Target sequence: MRFNPTALKAAAVATLAAATLGGALAAPASAAPGVPTISVGSKSTHGVWCVQKAVNNWAERTGHGRPLGEDGVFGAGTKAWVVKFQVASGLNNDGKVGPQTGKSILDNAGGYRNYCWTYVPSPN

Starting binder sequence: MSERARELVEEFLRILEEMVDMSEEEQRERLEEIKEIARREGLDKFKEAMKEVGRRLQRKVDEVGKRDPEKKARLGRVLFKFIDVYMEVERELQ

The two are predicted to dock like this:
Amino acid sequence: MRFNPTALKAAAVATLAAATLGGALAAPASAAPGVPTISVGSKSTHGVWCVQKAVNNWAERTGHGRPLGEDGVFGAGTKAWVVKFQVASGLNNDGKVGPQTGKSILDNAGGYRNYCWTYVPSPN
Amino acid sequence: MSERARELVEEFLRILEEMVDMSEEEQRERLEEIKEIARREGLDKFKEAMKEVGRRLQRKVDEVGKRDPEKKARLGRVLFKFIDVYMEVERELQ
Repeated sequence: MRFNPTALKAAAVATLAAATLGGALAAPASAAPGVPTISVGSKSTHGVWCVQKAVNNWAERTGHGRPLGEDGVFGAGTKAWVVKFQVASGLNNDGKVGPQTGKSILDNAGGYRNYCWTYVPSPN
Repeated sequence: MSERARELVEEFLRILEEMVDMSEEEQRERLEEIKEIARREGLDKFKEAMKEVGRRLQRKVDEVGKRDPEKKARLGRVLFKFIDVYMEVERELQ
């Protein structure tokens, strides 16, 4: 693991934007492996947005259109669609985005994969 | 995966793939067949098999979608019916 094998994979992204790491607080947010589970009531607005984006991308790819508002608010509607996404992904379908679901979220984030990597829990 | 669960995966996939070209009424009958099998086998065996069914059916949707948008749409609808049955049976057998 390059600069932080378990906790700081987001640092690689921030490094491209902040070459002055020696004197700056340019270190990214907590690393994705240490990112908390995202579920109903989560205040991680960026993480929830990423979940909604990826679930919408999956649903659209599968012929359903985009069922969720991408508003960064993890409510009952988002939970219901995370459950559906988990079933189709062969995951435990508890409606919570832990590291295993997070990996599948990132795989469905499209062009936002690098952005979402910072905010979505995933395995190393 | 157990040998029994692997047999169930193949059975469920056969049913679901055959449904693609069936009427709505025929599809409902085949989905009831899946539910009856699940009741006989029990929750643990059902969930073991159905996690793999989900992955393989989604992969089929993606593969077909590269070449045949209309068939992709039909298979996608079958996938969503599978999801609904999965969730219904899980609630019933818990």

The target is a peptidoglycan binding-like domain-containing protein from Streptomyces. The site includes its helical residues Trp58, Arg61, Thr62, Trp81, Val83, Lys84, Val87, Ala88 and Ser89, along with His64 and Gly90 to Asn93 in loops. The 94-residue minibinder faces this surface with its third and fourth helices.

Every structure and effect described here comes from computation, with no laboratory measurement behind it. Each variant is made from the incumbent, the best design so far, and compared with it. All mutations are in the binder.

## Variant 1

What follows from changing lysine 51 to histidine, phenylalanine 80 to leucine and isoleucine 83 to phenylalanine?

Prediction: The effect is strongly negative, and the starting design stays. Originally, Lys51 on helix 3 hydrogen-bonds to target Asn92. On helix 4, Phe80 nestles against target Trp58, Thr62, His64 and Trp81, and Ile83 against target Trp58, Lys84 and Val87. The variant cannot be placed reliably. Moving aromatic bulk from one position to another may spoil the fit, but no single mutation can be blamed.

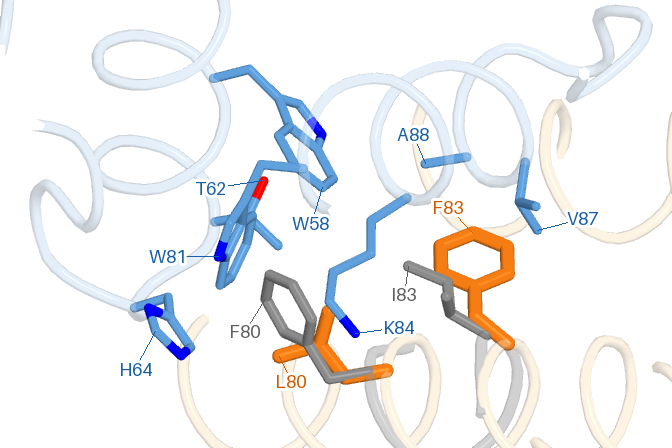
Phenylalanine 80 to leucine and isoleucine 83 to phenylalanine on the earlier pose, with old side chains gray, new ones orange and target residues, including Trp58 and Trp81, blue. The close-ups each come from a single predicted structure, whose polar contacts are dashed; the text counts only contacts that most of the models share.

## Variant 2

How does the binder fare with valine 61 to leucine, phenylalanine 82 to glutamine and isoleucine 83 to valine?

Prediction: It ranks higher and becomes the incumbent. Gln82 replaces a nonpolar contact with target Val87 by a hydrogen bond to that residue's backbone. The smaller binder Val83 leaves target Trp58 and meets target Ala88, as does binder Leu79. On helix 3, Leu61 only grazes target Thr62, where valine sat firmly.

Hydrogen bonds to target Thr62 and Arg61 disappear, as does the salt bridge from binder Asp84 to target Lys84. A better fit around target Ala88 may outweigh these losses, though the three mutations cannot be separated.

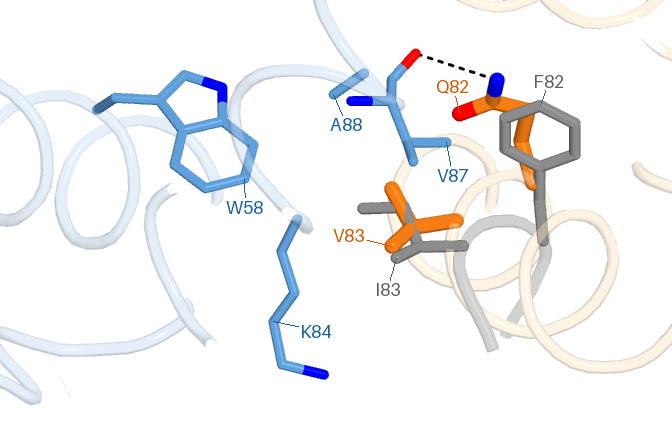
Isoleucine 83 to valine and phenylalanine 82 to glutamine beside target Trp58, Lys84, Val87 and Ala88.

## Variant 3

What is the effect of lysine 72 to tyrosine, phenylalanine 80 to glutamine and glutamine 82 to isoleucine?

Prediction: These helix 4 mutations are expected to reduce affinity sharply. In the incumbent, Lys72 lies against target Arg61, Phe80 occupies the aromatic patch around target Trp58 and Trp81, and Gln82 bonds to the target backbone. No dependable pose emerges for the variant. Polar glutamine is plausibly a poor substitute for a ring among tryptophans, although the other mutations may contribute.

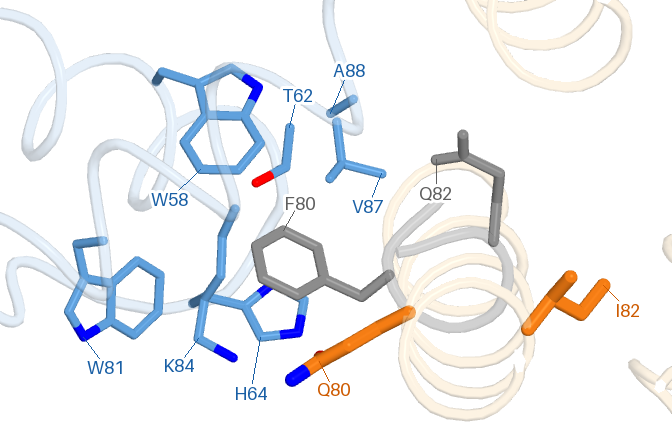
Phenylalanine 80 to glutamine and glutamine 82 to isoleucine, laid onto the earlier pose near target Trp58, Trp81 and Val87.

## Variant 4

What does arginine 55 to tyrosine do on its own?

Prediction: The modelled interface deteriorates severely. Arg55, on helix 3, hydrogen-bonds to the backbone of target Gly90, whereas tyrosine merely brushes target Ala88 and Ser89. Binder Gln82 also loses its bond to target Val87. A rigid ring probably cannot reproduce the way a long, flexible arginine reaches the loop backbone.

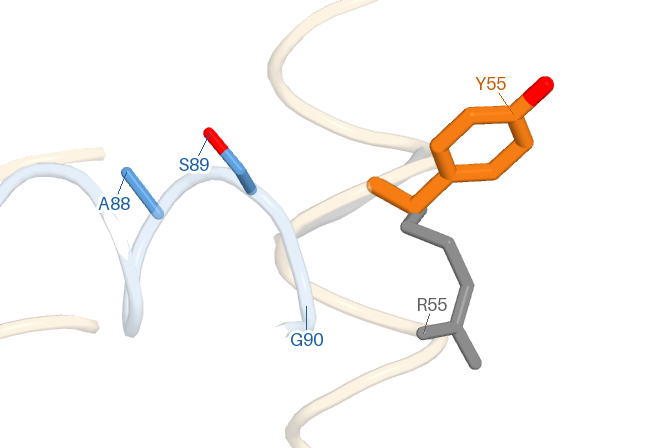
Arginine 55 to tyrosine with target Ala88, Ser89 and Gly90.

## Variant 5

Where does a design with glutamine 58 to aspartate, leucine 61 to phenylalanine and tyrosine 86 to histidine rank?

Prediction: It ranks far lower. The incumbent's Gln58 hydrogen-bonds to target Trp58, its Leu61 skims target Thr62, and its Tyr86 rests on target Val87. The variant docks differently: Asp58 bonds to target Asn114 and Tyr115, Phe61 grazes that asparagine, and His86 meets target Trp49 and Glu70. The move suggests that the mutations together suit the original site poorly.

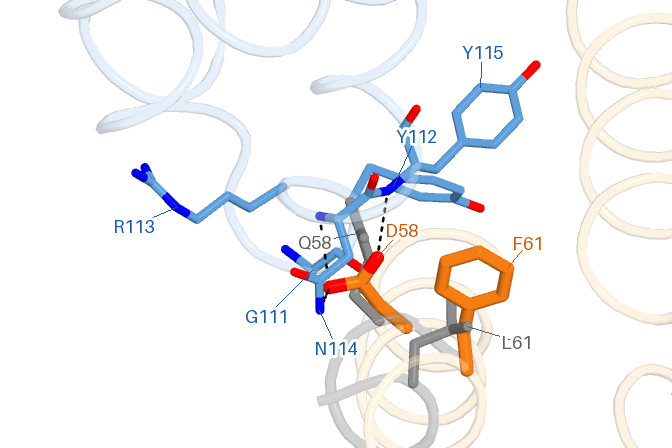
Glutamine 58 to aspartate and leucine 61 to phenylalanine near target Tyr112, Asn114 and Tyr115, with the old binder laid onto the new pose.

## Variant 6

How does glutamate 90 to tyrosine affect the design?

Prediction: It is predicted to be highly deleterious. Glu90, near the end of helix 4, hydrogen-bonds to target Asn93, and with tyrosine the binder's placement becomes uncertain. A carboxylate readily accepts a hydrogen bond from an amide, and the bulkier ring may be unable to match that geometry.

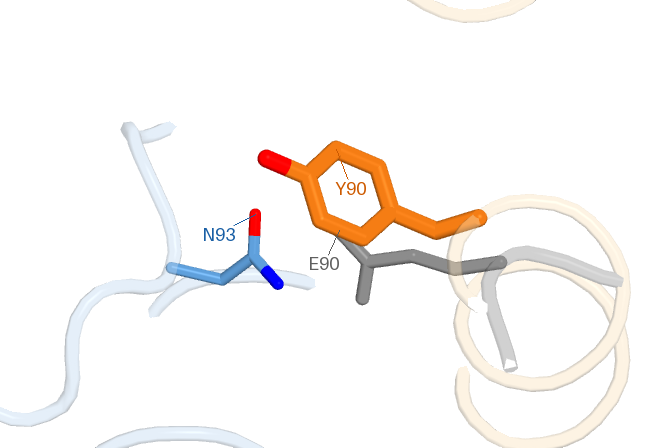
Glutamate 90 to tyrosine next to target Asn93.

## Variant 7

What results from glutamine 58 to histidine, leucine 79 to tyrosine and tyrosine 86 to histidine?

Prediction: The predicted effect is strongly negative. Beforehand, Gln58 bonds to target Trp58, while Leu79 and Tyr86 cover target Ala88 and Val87 respectively. Afterwards, no convincing arrangement is found. Crowding near the alanine or poorer nonpolar cover for the valine could be responsible, but neither is tested alone.

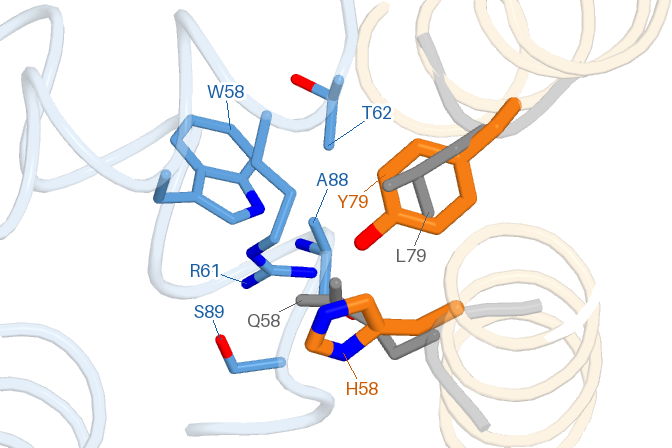
Leucine 79 to tyrosine and glutamine 58 to histidine on the earlier pose, near target Trp58, Thr62 and Ala88.

## Variant 8

What happens with phenylalanine 80 to tyrosine, valine 83 to glutamine and tyrosine 86 to valine?

Prediction: The variant ranks much lower. All three positions lie on the face of helix 4 that covers the target's aromatic patch and Val87, and the altered binder has no trustworthy pose. Adding polar groups at 80 and 83 while shrinking residue 86 probably weakens this face, since burying polar atoms without partners is costly.

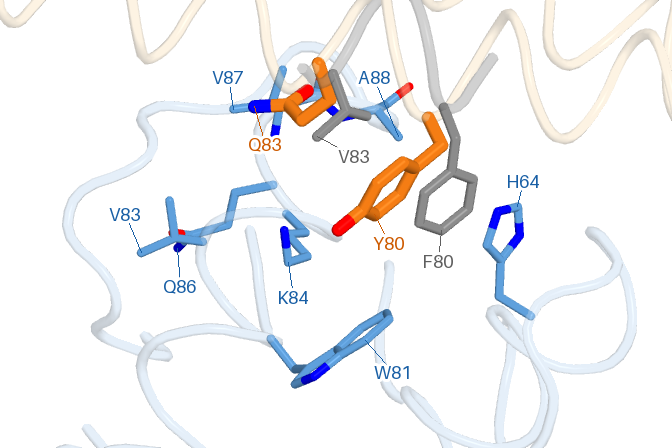
Phenylalanine 80 to tyrosine and valine 83 to glutamine, overlaid on the earlier pose by target His64, Trp81, Lys84 and Val87.

## Variant 9

How does the interface respond to lysine 51 to arginine plus arginine 55 to lysine?

Prediction: The modelled interface deteriorates. Both new side chains lie against target Gly90, but Lys55 lacks the backbone hydrogen bond that arginine makes there. The bond from binder Gln82 to target Val87 also goes. Charge is unchanged, so side-chain reach and geometry appear to matter along this loop.

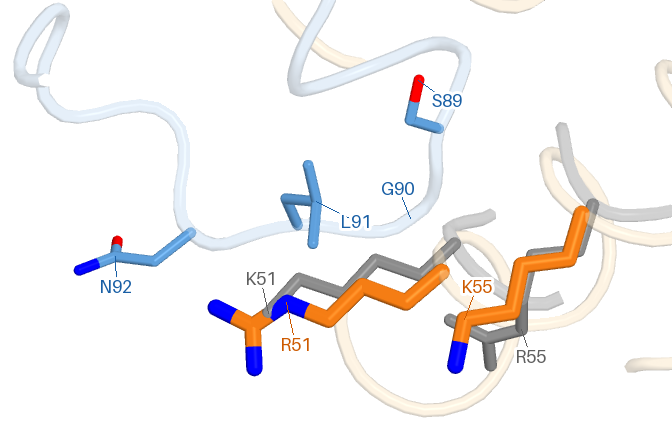
Lysine 51 to arginine and arginine 55 to lysine alongside target Ser89 to Asn92.

## Variant 10

What comes of glycine 54 to alanine together with leucine 75 to isoleucine?

Prediction: The pair is expected to enhance affinity, and both mutations are carried forward. Gly54 on helix 3 scarcely reaches target Ala88, whereas alanine's methyl group settles against it. Residue 75 has no lasting target contact in either form. Added packing and alanine's greater helix propensity are plausible reasons, though Ile75 could act within the binder. The gain comes despite binder Gln82 losing its bond to target Val87, which suggests that this bond is dispensable.

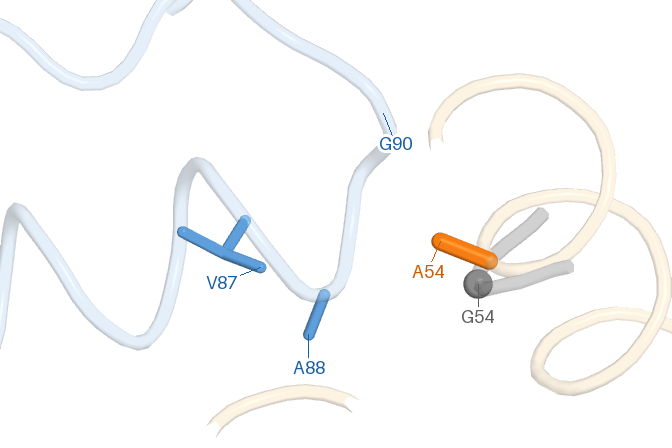
Glycine 54 to alanine with target Val87, Ala88 and Gly90.

## Variant 11

What do alanine 54 to proline and leucine 61 to phenylalanine do together?

Prediction: They are predicted to be severely deleterious. The incumbent's Ala54 and Leu61 sit against target Ala88 and Thr62 respectively, while the variant cannot be docked with confidence. Proline lacks the backbone amide hydrogen that a helix relies on and may distort helix 3. The larger Phe61 could add strain.

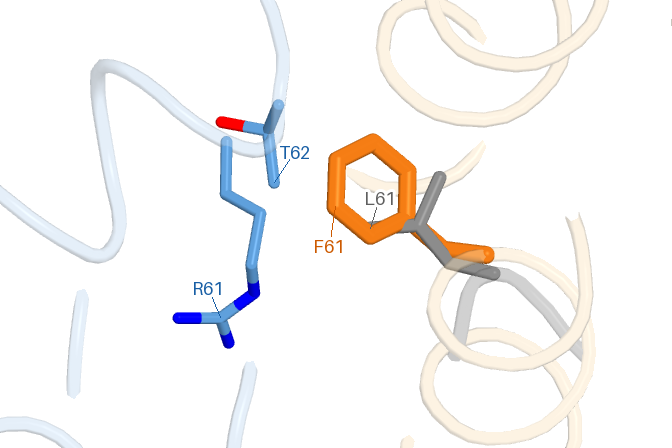
Leucine 61 to phenylalanine on the earlier pose, beside target Arg61 and Thr62.

## Variant 12

Where does arginine 77 to lysine leave the design?

Prediction: It ranks about the same, so the incumbent stays. Arg77 on helix 4 has only a glancing contact with target Thr62, and lysine makes no persistent one. Meanwhile, binder Gln58 switches its hydrogen bond from target Trp58 to the backbone of target Ala88. Position 77 seems peripheral enough to accept either basic residue.

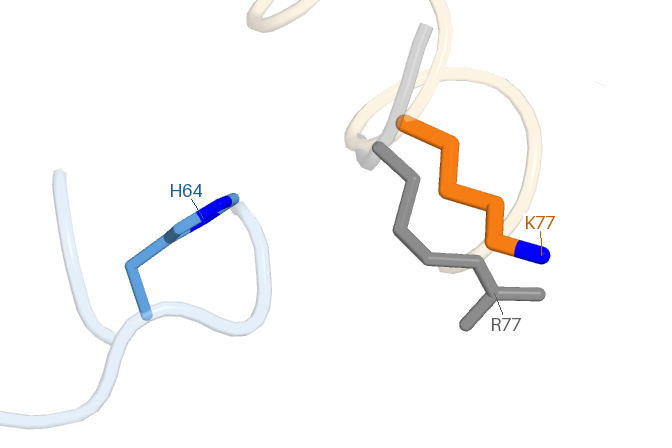
Arginine 77 to lysine, shown with target His64.

## Variant 13

What is the outcome of lysine 72 to arginine?

Prediction: The mutation is predicted to be neutral and is not kept. Lys72 leans on target Arg61, while arginine touches it only lightly. Binder Gln58 again trades target Trp58 for the Ala88 backbone. Contact between two positively charged residues may contribute little, which would make it cheap to loosen.

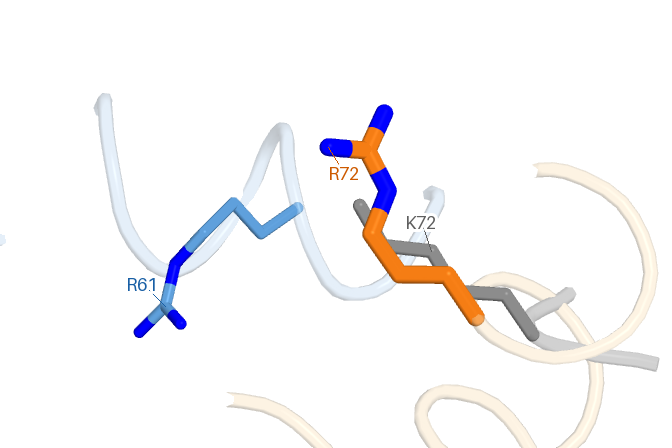
Lysine 72 to arginine next to target Arg61.

## Variant 14

How does the binder fare with lysine 51 to methionine, glutamine 58 to histidine and phenylalanine 80 to leucine?

Prediction: The combination is expected to reduce affinity greatly. It replaces the hydrogen-bond partners of target Asn92 and Trp58, as well as the ring in the aromatic patch, and leaves the pose unresolved. Methionine cannot donate lysine's hydrogen bond, and leucine offers less flat surface than phenylalanine. Each replacement of Phe80 so far accompanies a large drop, but always alongside other mutations.

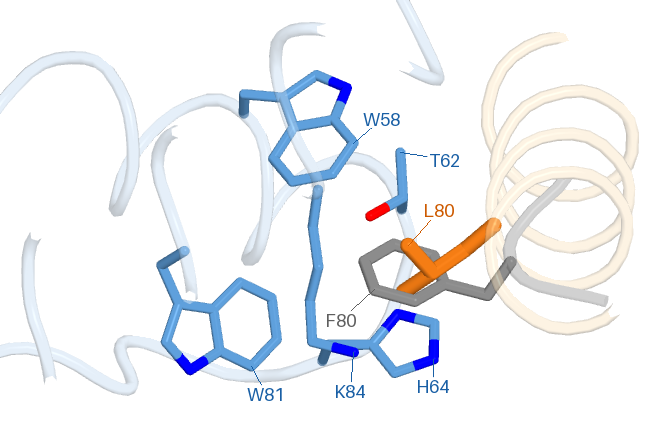
Phenylalanine 80 to leucine among target Trp58, Thr62, His64 and Trp81.

## Variant 15

What follows from leucine 79 to isoleucine?

Prediction: The modelled interface improves, making this the incumbent. On helix 4, Leu79 lightly touches target Trp58 and Ala88, and Ile79 is similarly light against target Thr62 and Ala88. Binder Gln58 moves its hydrogen bond from target Trp58 to the Ala88 backbone, but that also happens in the neutral variants 12 and 13. The contacts therefore do not explain the gain.

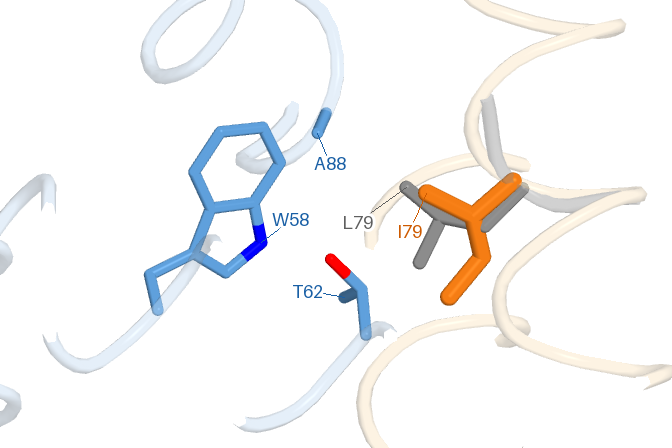
Leucine 79 to isoleucine with target Trp58, Thr62 and Ala88.

## Variant 16

What is the effect of glutamine 58 to valine combined with isoleucine 79 to leucine?

Prediction: The predicted effect is negative and large. Valine's side chain cannot make glutamine's hydrogen bond to target Ala88 and hardly reaches it, although Leu79 does rest on that alanine. Binder Asp62 also loses its salt bridge with target Arg61. Since Leu79 simply restores the previous incumbent's residue, losing the polar Gln58 probably accounts for much of the drop.

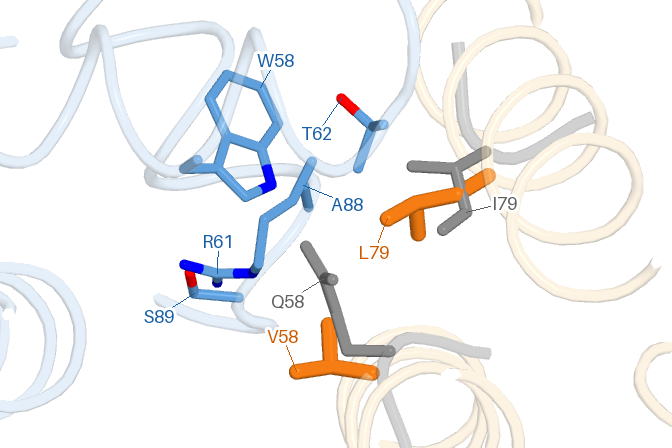
Glutamine 58 to valine and isoleucine 79 to leucine near target Trp58, Arg61 and Ala88.

## Variant 17

Where does a binder with lysine 51 to glutamate and tyrosine 86 to arginine rank?

Prediction: It ranks far lower than the incumbent. Glu51 still lies against target Gly90 but lacks the hydrogen bond to target Asn92. Arg86 keeps tyrosine's contact with target Val87, now placing a charged side chain by a nonpolar one. Either mutation could be costly, even though both residues still touch the target.

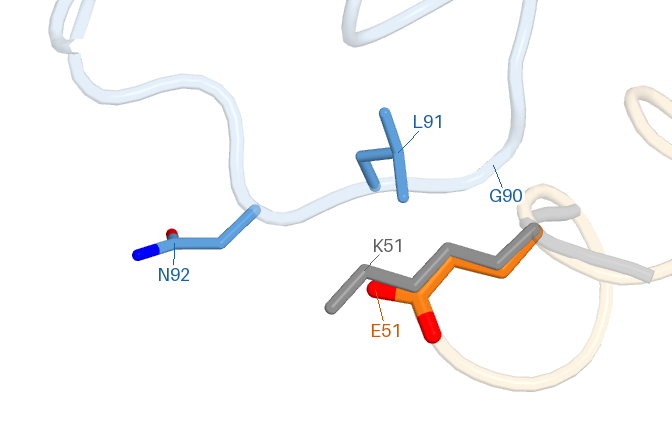
Lysine 51 to glutamate beside target Gly90, Leu91 and Asn92.

## Variant 18

What results from lysine 51 to glutamate, glycine 76 to lysine and isoleucine 79 to arginine?

Prediction: The set is predicted to be deleterious. The binder adopts another pose, in which Glu51 leaves target Gly90 and Asn92 for a salt bridge with target Lys53. Arg79 bonds to the backbone of target Gly111, and Lys76 finds no stable partner. In the incumbent, Gly76 and Ile79 both skirt target Thr62, where long charged side chains may fit poorly.

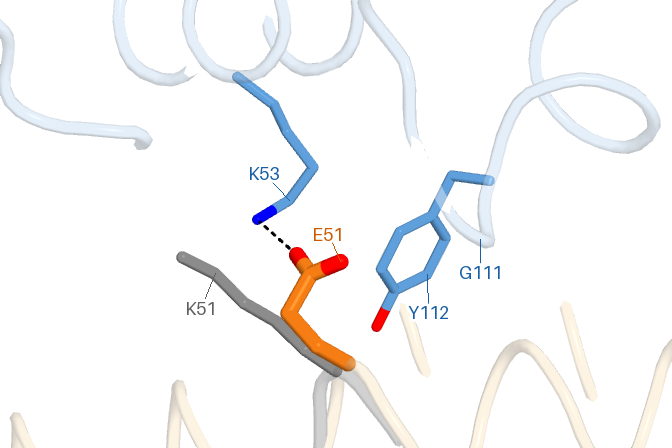
Lysine 51 to glutamate near target Lys53, Gly111 and Tyr112, with the old binder laid onto the new pose.

## Variant 19

How does arginine 55 to alanine affect the design?

Prediction: It is expected to reduce affinity. The hydrogen bond to the backbone of target Gly90 is lost, and alanine makes no sustained contact in its place. As with tyrosine and lysine here, the drop coincides with losing that bond, which supports a role for arginine's reach and hydrogen-bond donors.

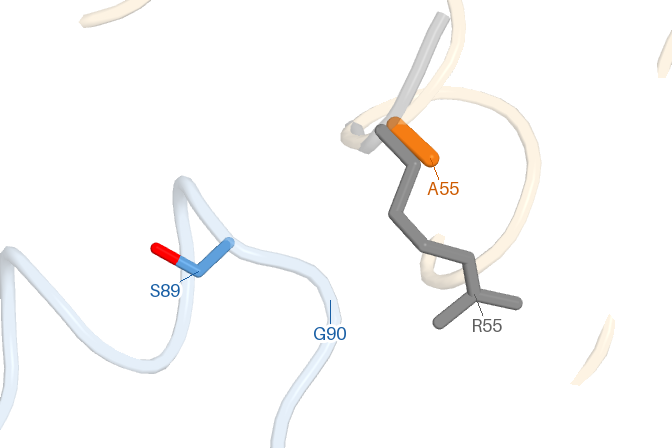
Arginine 55 to alanine with target Ser89 and Gly90.

## The final design

Variant 15 is the best overall, ranking far higher than the start with a confidently predicted interface. It carries valine 61 to leucine, phenylalanine 82 to glutamine and isoleucine 83 to valine from variant 2, glycine 54 to alanine and leucine 75 to isoleucine from variant 10, and its own leucine 79 to isoleucine.

Final binder sequence: MSERARELVEEFLRILEEMVDMSEEEQRERLEEIKEIARREGLDKFKEAMKEVARRLQRKLDEVGKRDPEKKARIGRVIFKQVDVYMEVERELQ

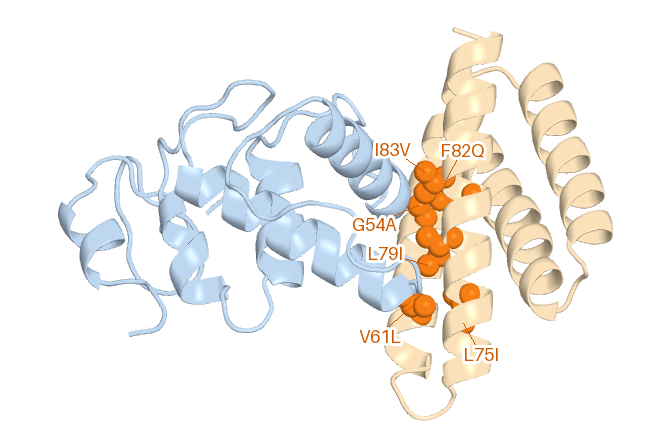
The whole final complex, with the target pale blue, the binder pale orange and side chains that differ from the start as orange spheres.

## What this target wants

The predictions favor a closely fitted nonpolar center. Binder Phe80 covers target Trp58, Thr62, His64 and Trp81, while compact Ala54 and Val83 meet target Ala88. Binder Tyr86, Met87 and Leu61 rest on target Val87, Val83 and Thr62 respectively. Support for these comes from modelled contacts and combined mutations, whereas the preference for isoleucine over leucine at 79 is shown alone.

Around that center, the predictions favor long polar side chains. The clearest cases are binder Arg55 bonding to the backbone of target Gly90 and binder Glu90 to target Asn93. Binder Lys51, Gln58 and Asp62 add links to target Asn92, Ala88 and Arg61 respectively. Binder positions 72 and 77 accept either lysine or arginine.

The predictions disfavor replacing Arg55 or Glu90. They also count against combinations that remove Phe80, Lys51, Gln58 or Tyr86, bring polar or bulky groups to binder positions 79 and 83, or put proline in helix 3.